The target is a peptidyl-prolyl cis-trans isomerase, possibly shown here as a single domain.

Target sequence: MEITQTTIEVIKPGDGVNFPSAGDIVTLHYIGTLTDGKVFDSTRDRNSPLTMRIGVGQVIIGLDNAILLMSLGARCRLEIPAHDAYGSRGAGTAIPPNAALIYDVELLGIKQ

Starting design, a nanobody: EVQLVESGGGLVQAGGSLRLSCVASGIDISNHELAWYRQPPGNERDWVATILRRLSLQADSVKGRFTVSRDNAKNTLYLQMNSLEPEDTATYYCWDHDRKIWGQGTLVTVSS

This is the structural model for those sequences.
Amino acid sequence: MEITQTTIEVIKPGDGVNFPSAGDIVTLHYIGTLTDGKVFDSTRDRNSPLTMRIGVGQVIIGLDNAILLMSLGARCRLEIPAHDAYGSRGAGTAIPPNAALIYDVELLGIKQ
Amino acid sequence: EVQLVESGGGLVQAGGSLRLSCVASGIDISNHELAWYRQPPGNERDWVATILRRLSLQADSVKGRFTVSRDNAKNTLYLQMNSLEPEDTATYYCWDHDRKIWGQGTLVTVSS
């Protein structure tokens, strides 16, 4: 599988009304995998949603941009190339250099 | 004097196509999150599609029929509407999510 650009596929549509703006606090569930299927992180495995500020560079570019397009309640599959993720450096031992990432992400909440 | 101006609306028969344009002036929109909304007669304004950088997402009701795109050289957002249905009849609005500004709208009427 060759992932050259970040893509979004809708698994479950959101409400089509409540969209986050950059700087908002969002609550997410996600599962992140490498292209071979190996899970490198999962809020679902630990049953602990992530709360974070979106659109300000606190997460990889591919995720930061994709979540801004999602409305409340949406669940999407994201394919993110390395240049929109951790690039040639990777991240620790879990994300090798030049790794493309796959996310299953669900937008659970939006707070301004 | 920042403004968004929509054009390309009109009367079209079911099954037909239209391309809407939204030209921005007084601002460079190339890095902005931009959207199309539509307001059917007597109803609320509904989200249609959003584009941010190279990512786009459409409402389920228009998926496969409508495509949002942009031409940064012309500072213009587009909505290609194919396989039009009478239920697509609405005033279509351009929205710049970063600046919180609306265009004035362009009317699309789809007859059976």

Every structure here is a computed model, and every stated effect on binding comes from a computed interface score, not from an experiment.

### Variant 1: Arg53Lys

Position 53 lies in CDR2, and the starting design is the first running best. What does Arg53Lys do to the predicted strength of the complex?

It weakens it by a large margin, so arginine stays. In the running best, Arg53 makes only slight contact with the target's Asn65. With lysine, the model no longer settles on a trustworthy placement of the binder. The positive charge is kept, so loss of charge cannot be the reason, and the contacts do not supply another.

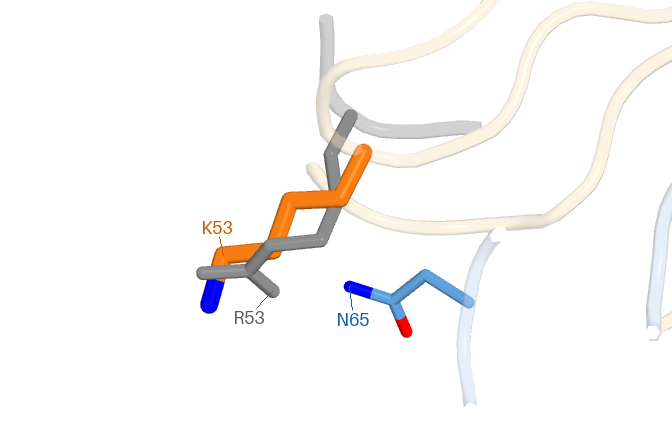
Arg53Lys laid onto the earlier design's pose, with the old side chain in gray, the new one in orange and the target's Asn65 in blue. These views use one predicted model apiece and draw its polar contacts as dashes; a bond that most other predictions lack is treated as absent in the text.

### Variant 2: Leu52Asn, Arg53Glu, Arg54Ile, Leu57Phe

Four CDR2 substitutions arrive together. Should this combination be avoided?

Yes, predicted binding drops steeply, and none of the four is carried forward. Before the change, Leu52 packs against the target's Asn65, Leu68 and Leu69, and Leu57 against its Val10 and Leu69. Arg53 and Arg54 only graze Asn65 and Gln5. Afterwards no reliable pose remains. Putting polar asparagine in place of Leu52 plausibly hurts a greasy contact, but the four effects cannot be separated.

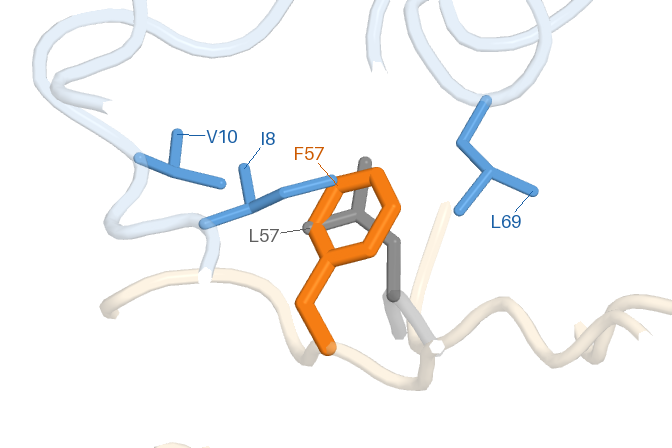
Leu57Phe, shown with the target's Ile8, Val10 and Leu69.

### Variant 3: Arg53Phe

Please excuse a basic question about a position already visited: what does Arg53Phe do to predicted affinity for the target?

It reduces it greatly, and the running best is unchanged. Phenylalanine does gain something locally, since it packs against the target's Asn65 where Arg53 only brushed it. But the whole pose shifts, and the binder's Glu33, in CDR1, loses its packing on the target's Leu68. A likely reading is that the large aromatic ring fits here only at the expense of contacts elsewhere.

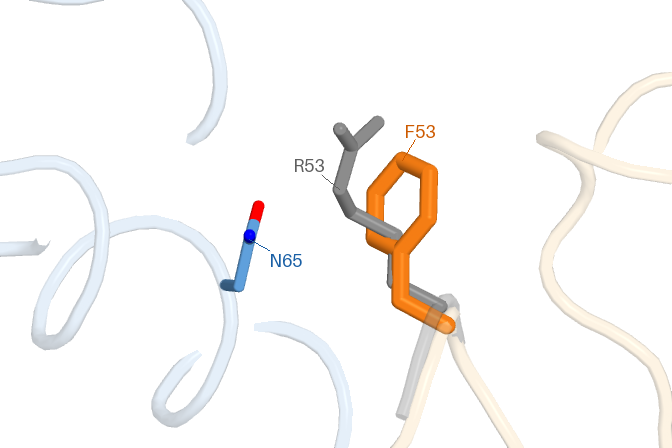
Arg53Phe, shown with the target's Asn65.

### Variant 4: Ser56Phe

Ser56 sits in CDR2 and lightly touches the target's Leu69. Is it correct to say that the Ser56Phe variant is predicted to outperform the running best?

Incorrect; it is predicted to do far worse, and serine stays. The model finds no dependable pose once phenylalanine is in place. Serine is small and phenylalanine is bulky, so the probable problem is lack of room. A nearby hydrophobic residue such as Leu69 is not, by itself, an invitation to add a large hydrophobic side chain.

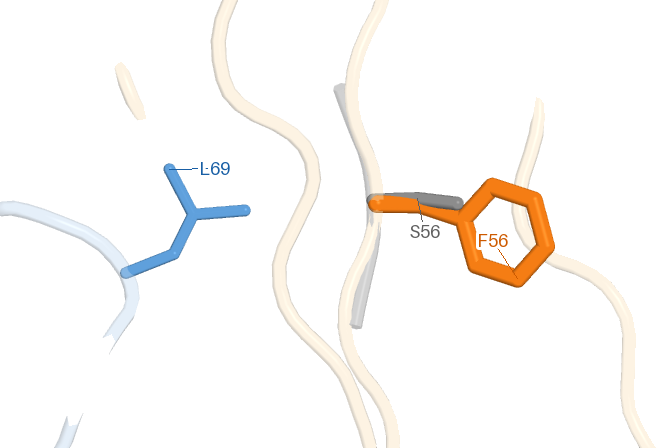
Ser56Phe laid onto the earlier design's pose, with the target's Leu69.

### Variant 5: Asp98Thr

Asp98 is in CDR3 and has no steady contact with the target. What does Asp98Thr do to the predicted strength of the complex?

It strengthens it, clearly though not dramatically, and Thr98 joins the running best. Threonine has no steady target contact either, so the contacts do not explain the gain. The substitution removes a negative charge, which may matter at a distance, but that is only a guess. A residue need not touch the target to affect the prediction.

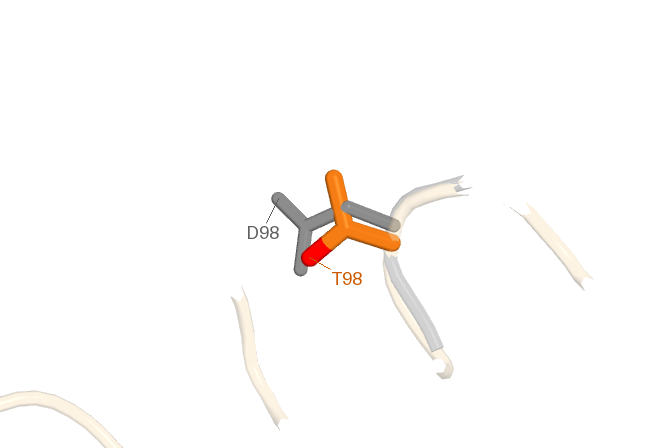
Asp98Thr, with no target residue close enough to be drawn.

### Variant 6: Arg53His

On the running best that now carries Thr98, position 53 changes again. Should Arg53His be avoided?

Not necessarily; it is predicted to be neutral, though it is not adopted. Histidine grazes the target's Asn65 much as arginine does. The one recorded loss is elsewhere: the binder's Asp60, in the framework, no longer packs on the target's Pro13. Since lysine fared badly here and histidine does not, positive charge alone is a poor guide to this position.

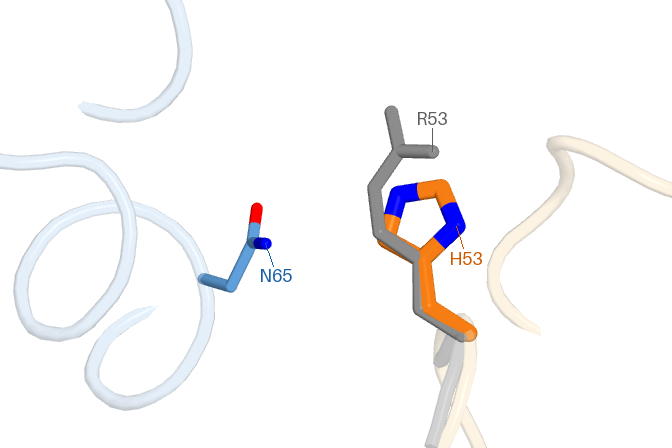
Arg53His, shown with the target's Asn65.

### Variant 7: Arg53Thr, Arg54Asn, Leu55Val, Lys100Leu

Three substitutions fall in CDR2 and one in CDR3. What, to ask it plainly, does the set do to predicted affinity for the target?

It reduces it severely, and all four are dropped. Leu55 had packed against the target's Thr6, Ile8, Asn65 and Ala66, while Lys100 had hydrogen-bonded to its Ser21. No confident pose survives to show what replaces them. Leucine at 100 cannot make a side-chain hydrogen bond, which may contribute, but the blame cannot be assigned to any one change.

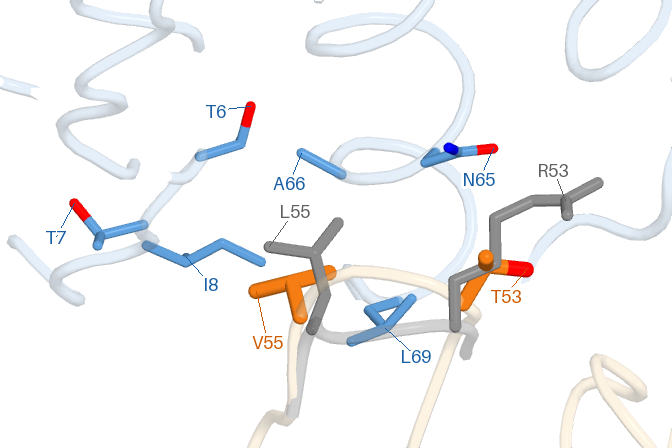
Leu55Val and Arg53Thr laid onto the earlier design's pose, with target residues including Thr6, Ile8, Asn65 and Leu69.

### Variant 8: Asn31Gly, Glu33Thr, Arg53Asn, Thr98Asp

Two CDR1 substitutions, one in CDR2 and one in CDR3 are made together. Is it correct to say that this variant is predicted to outperform the running best?

Incorrect; it falls far behind, and nothing is kept. Glu33 had packed on the target's Leu68, and Thr33 has no steady contact. Asn53 still only grazes Asn65, and positions 31 and 98 touch nothing before or after. Leu55 and His97 even gain packing, on the target's Leu69 and Ser21. Thr98Asp alone would merely restore the starting design, a smaller step down, so the other changes probably add to the loss.

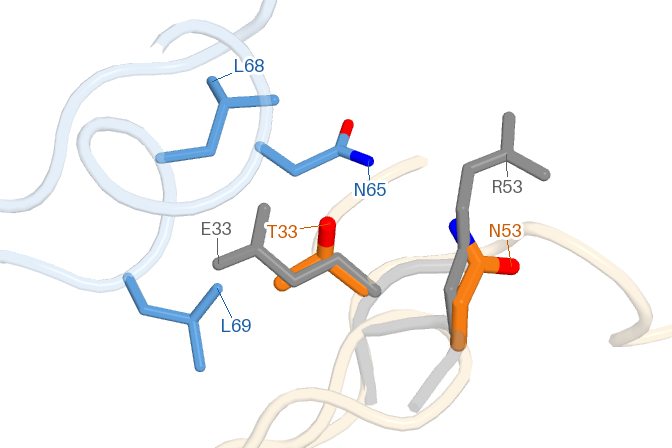
Glu33Thr and Arg53Asn, shown with the target's Asn65, Leu68 and Leu69.

### Variant 9: Leu57Asn

In the running best, Leu57 of CDR2 packs against the target's Ile8, Val10 and Leu69. What does Leu57Asn do to the predicted strength of the complex?

Nothing notable, so leucine stays for now. Asparagine gives up the packing on Val10 but keeps Ile8 and Leu69, and its side chain adds a hydrogen bond to the backbone of Leu69. The binder's Glu33 and Leu55 also gain packing on Leu69. The inference is a trade: polar contact makes up for lost hydrophobic contact.

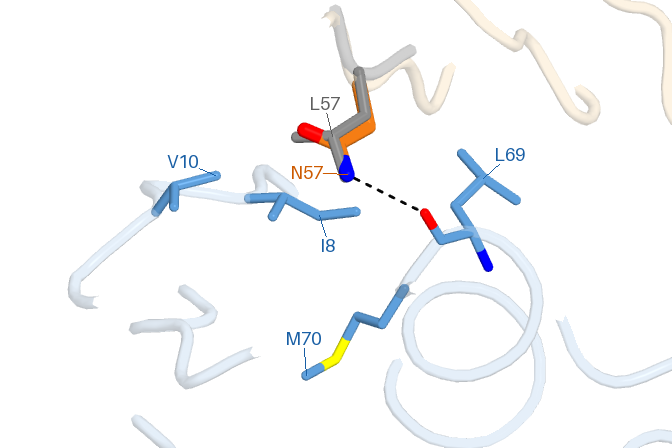
Leu57Asn, shown with the target's Ile8, Val10, Leu69 and Met70.

### Variant 10: Glu33Asp, Leu52Met, Arg54Pro, Leu55Ile

One CDR1 substitution joins three in CDR2. Should this combination be avoided?

Yes, predicted binding drops sharply, and the running best stands. Glu33, Leu52 and Leu55 had all packed against the target, reaching Leu68, Leu69, Asn65, Ala66, Thr6 and Ile8 between them, and the variant has no reliable pose. Three of the changes look mild, since aspartate keeps the charge and methionine and isoleucine stay hydrophobic. The evidence does not show which change, or which pairing, does the damage.

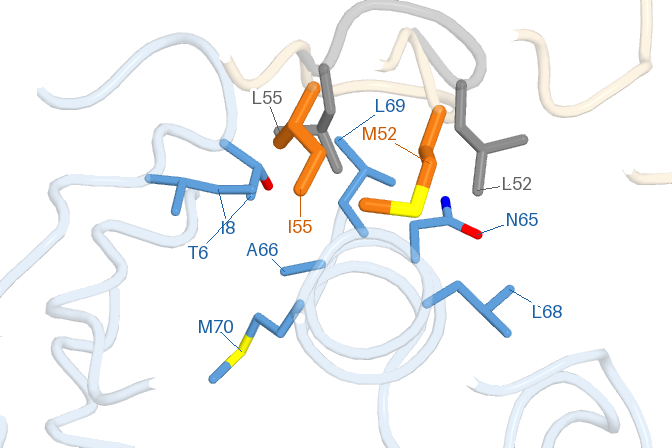
Leu55Ile and Leu52Met laid onto the earlier design's pose, with target residues including Ile8, Asn65, Leu68 and Leu69.

### Variant 11: Ser56Thr

Position 56 returns with a much smaller change than phenylalanine. What does Ser56Thr do to predicted affinity for the target?

It leaves it essentially alone, and serine is retained. Ser56 lightly touches the target's Ile8 and Leu69, and Thr56 keeps only the touch on Leu69. Asp60 also loses its packing on the target's Pro13. Threonine is only a little larger than serine, which fits the idea that this spot accepts small side chains.

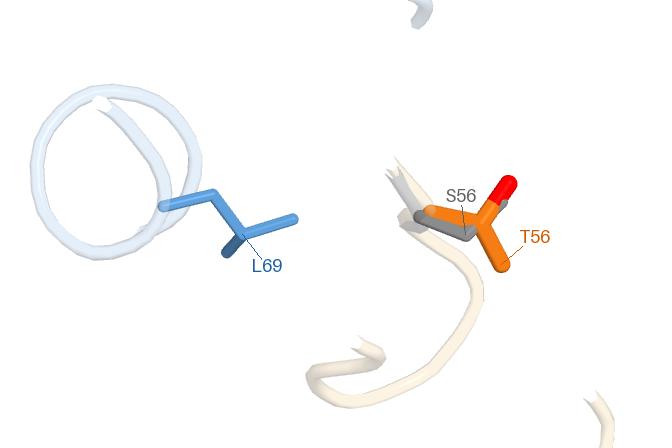
Ser56Thr, shown with the target's Leu69.

### Variant 12: Asp28Ser, Ser56Thr, Leu57Asn, His97Lys

The substitutions span CDR1, CDR2 and CDR3. Is it correct to say that this variant is predicted to outperform the running best?

Correct; it is predicted to bind better, and all four are carried forward. Lys97 keeps the hydrogen bond to the backbone of the target's Pro20 but packs on Ser21 instead of hydrogen-bonding to it. Asn57 again bonds to the backbone of Leu69. There are losses too: Glu33 and Leu52 no longer pack on Leu68, and Lys100 loses its bond to Ser21. Ser56Thr and Leu57Asn were each neutral alone on this same background, so the gain probably involves Asp28Ser, His97Lys or the combination. Position 28 has no steady contact either way.

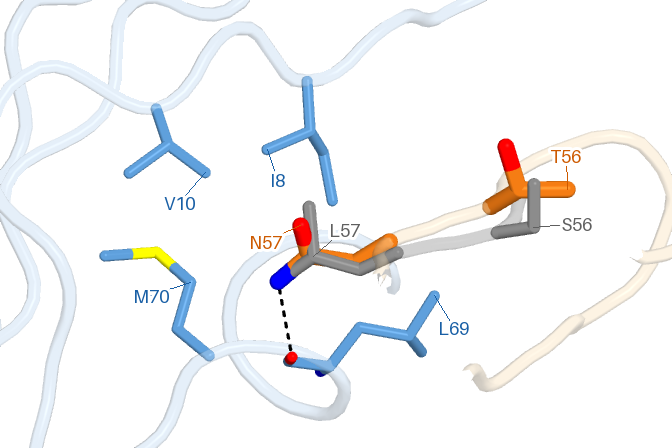
Leu57Asn and Ser56Thr, shown with the target's Ile8, Val10, Leu69 and Met70.

### Variant 13: Asn31Gly, Glu33Val, Arg54Ser, Lys97His

These four are made on the new running best. What do they do to the predicted strength of the complex?

Nothing notable, and none is adopted. His97 hydrogen-bonds to the backbone of the target's Phe19 and Pro20 and to Ser21, and packs on Phe19. Lys100 regains its bond to Ser21. Against that, Arg54 had packed on the target's Gln5, and Ser54 only grazes it. Val33 touches Leu68 and Leu69 as lightly as Glu33 did. More hydrogen bonds do not guarantee a better prediction.

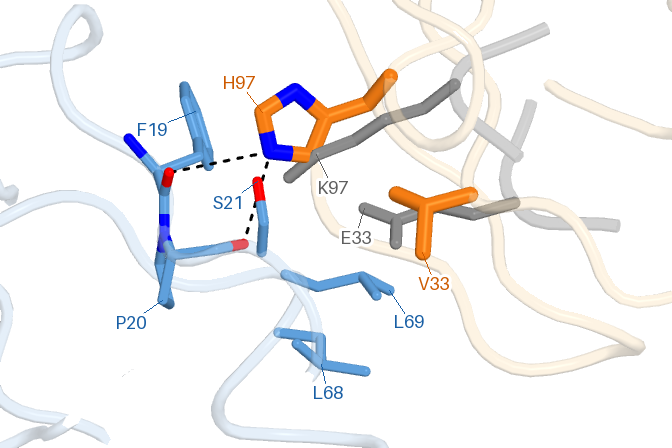
Lys97His and Glu33Val, shown with the target's Phe19, Pro20, Ser21, Leu68 and Leu69.

### Variant 14: Glu33Leu, Thr56Leu, Asn57Tyr, Lys97Phe

Each of these side chains becomes more hydrophobic or aromatic. Should the set be avoided?

Yes, predicted binding falls a long way, and the running best is untouched. Asn57 and Lys97 had supplied hydrogen bonds to the backbone of the target's Leu69 and Pro20, and the variant has no confident pose. Phenylalanine cannot make a side-chain hydrogen bond of the kind Lys97 made, a plausible part of the loss, though the other three changes are not ruled out.

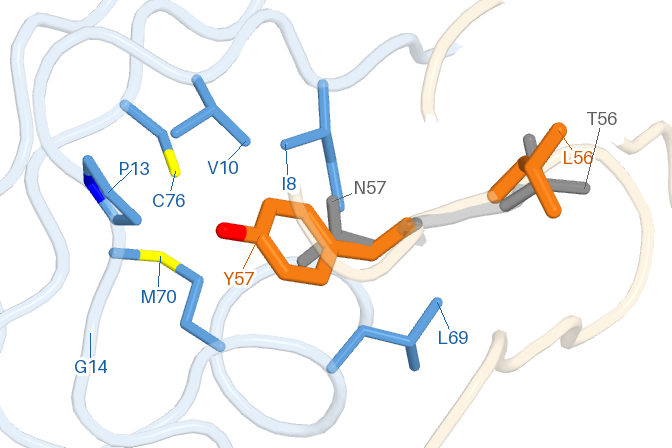
Asn57Tyr and Thr56Leu laid onto the earlier design's pose, with target residues including Ile8, Val10, Pro13 and Leu69.

### Variant 15: Asn31Gly, Arg53His, Arg54Ser, Leu55Ile

One CDR1 and three CDR2 substitutions are combined. What does this do to predicted affinity for the target?

It raises it, and all four enter the running best. Ser54 hydrogen-bonds to the target's Gln5, where Arg54 packed on it. Ile55 keeps its packing on Thr6, Ile8, Asn65 and Leu69 but gives up Thr7 and Ala66. His53 grazes Asn65, and position 31 remains without steady contact. The small polar serine may suit Gln5, but no variant isolates it, so the credit belongs to the group.

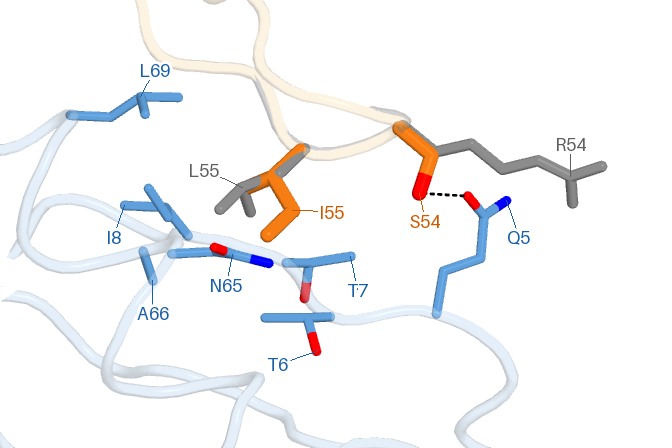
Leu55Ile and Arg54Ser, shown with target residues including Gln5, Thr6, Ile8, Asn65 and Leu69.

### Variant 16: Thr50His

Thr50, in CDR2, packs on the target's Leu69. Is it correct to say that the Thr50His variant is predicted to outperform the running best?

Incorrect; performance is on par, and threonine stays. The larger histidine also packs on the target's Phe19 and hydrogen-bonds to the backbone of Leu69. Glu33 gains packing on Leu69 and Ile55 on Ala66, while Asn57 loses its packing on Leu69. The new contacts look generous, yet the prediction does not reward them, and the contacts alone do not say why.

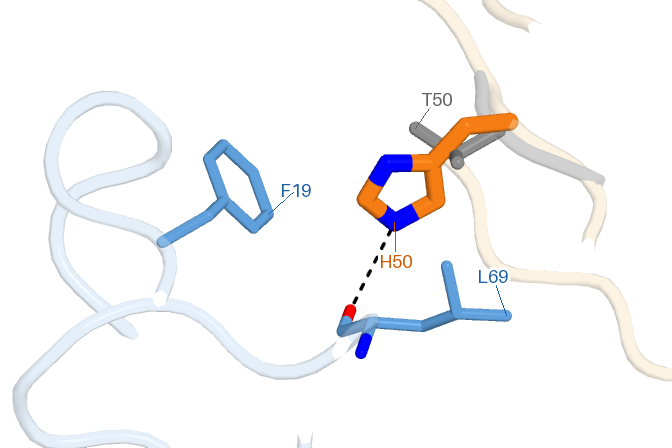
Thr50His, shown with the target's Phe19 and Leu69.

### Variant 17: Glu33Val

Glu33 lightly touches the target's Leu68 and Leu69. What does Glu33Val, made alone, do to the predicted strength of the complex?

Nothing notable, and glutamate is kept. Val33 touches only Leu69. Lys97 gains a hydrogen bond to the backbone of the target's Phe19, while Thr50 and Asn57 lose packing on Leu69. The likely inference is that a negative charge at position 33 is not essential.

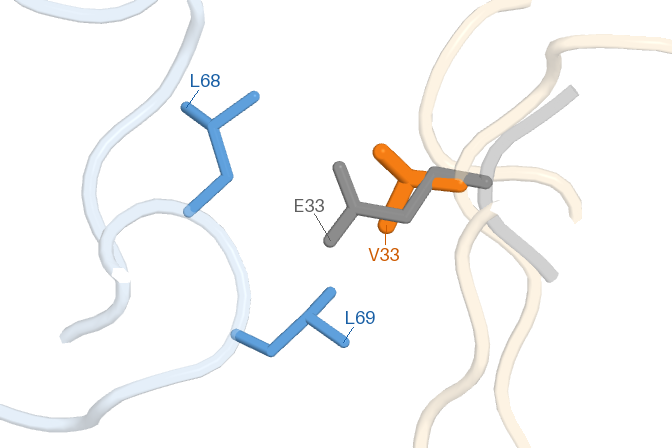
Glu33Val, shown with the target's Leu68 and Leu69.

### The best design

The overall best is the variant that brought in Gly31, His53, Ser54 and Ile55, on top of Ser28, Thr56, Asn57, Lys97 and Thr98. It is predicted to bind far better than the starting design.

Final design: EVQLVESGGGLVQAGGSLRLSCVASGISISGHELAWYRQPPGNERDWVATILHSITNQADSVKGRFTVSRDNAKNTLYLQMNSLEPEDTATYYCWDKTRKIWGQGTLVTVSS

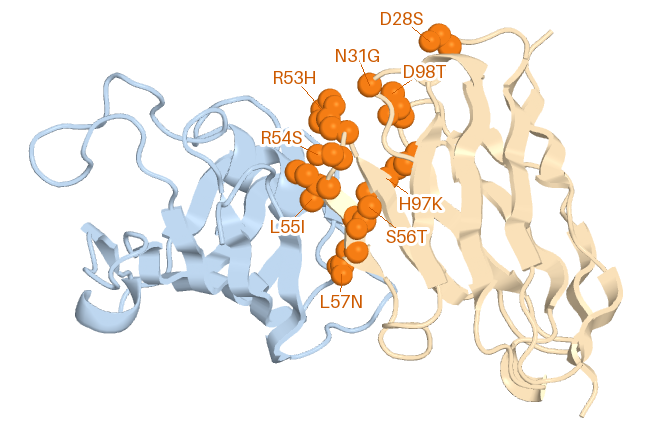
The whole final complex, with the target in pale blue, the binder in pale orange, and the side chains that differ from the start as orange spheres.

### What this target wants from a binder

The predictions favor a CDR2 that lays hydrophobic side chains against the target's Ile8, Asn65 and Leu69. Leucine at 52 and leucine or isoleucine at 55 do this. Asparagine and methionine at 52, and valine at 55, appear only in failed combinations, so doubt remains about each. Framework Trp47, packing on Gly16 and Phe19, and Asp60, packing on Pro13, are never varied.

Around that core, polar groups help. Position 57 accepts leucine or asparagine, the latter bonding to the backbone of Leu69. Position 97 favors lysine or histidine, which can reach the backbone of Pro20. Serine at 54 can bond to Gln5.

Bulk is the main thing to avoid. Phenylalanine at 56 fails alone, while serine and threonine are tolerated. Aromatic residues at 57 and 97 occur only in failed groups. Position 53 is touchy: histidine is tolerated, but lysine and phenylalanine each fail alone, and no simple rule of charge covers all three.

Finally, residues without target contact still count. Threonine is favored over aspartate at 98, for reasons the contacts do not reveal.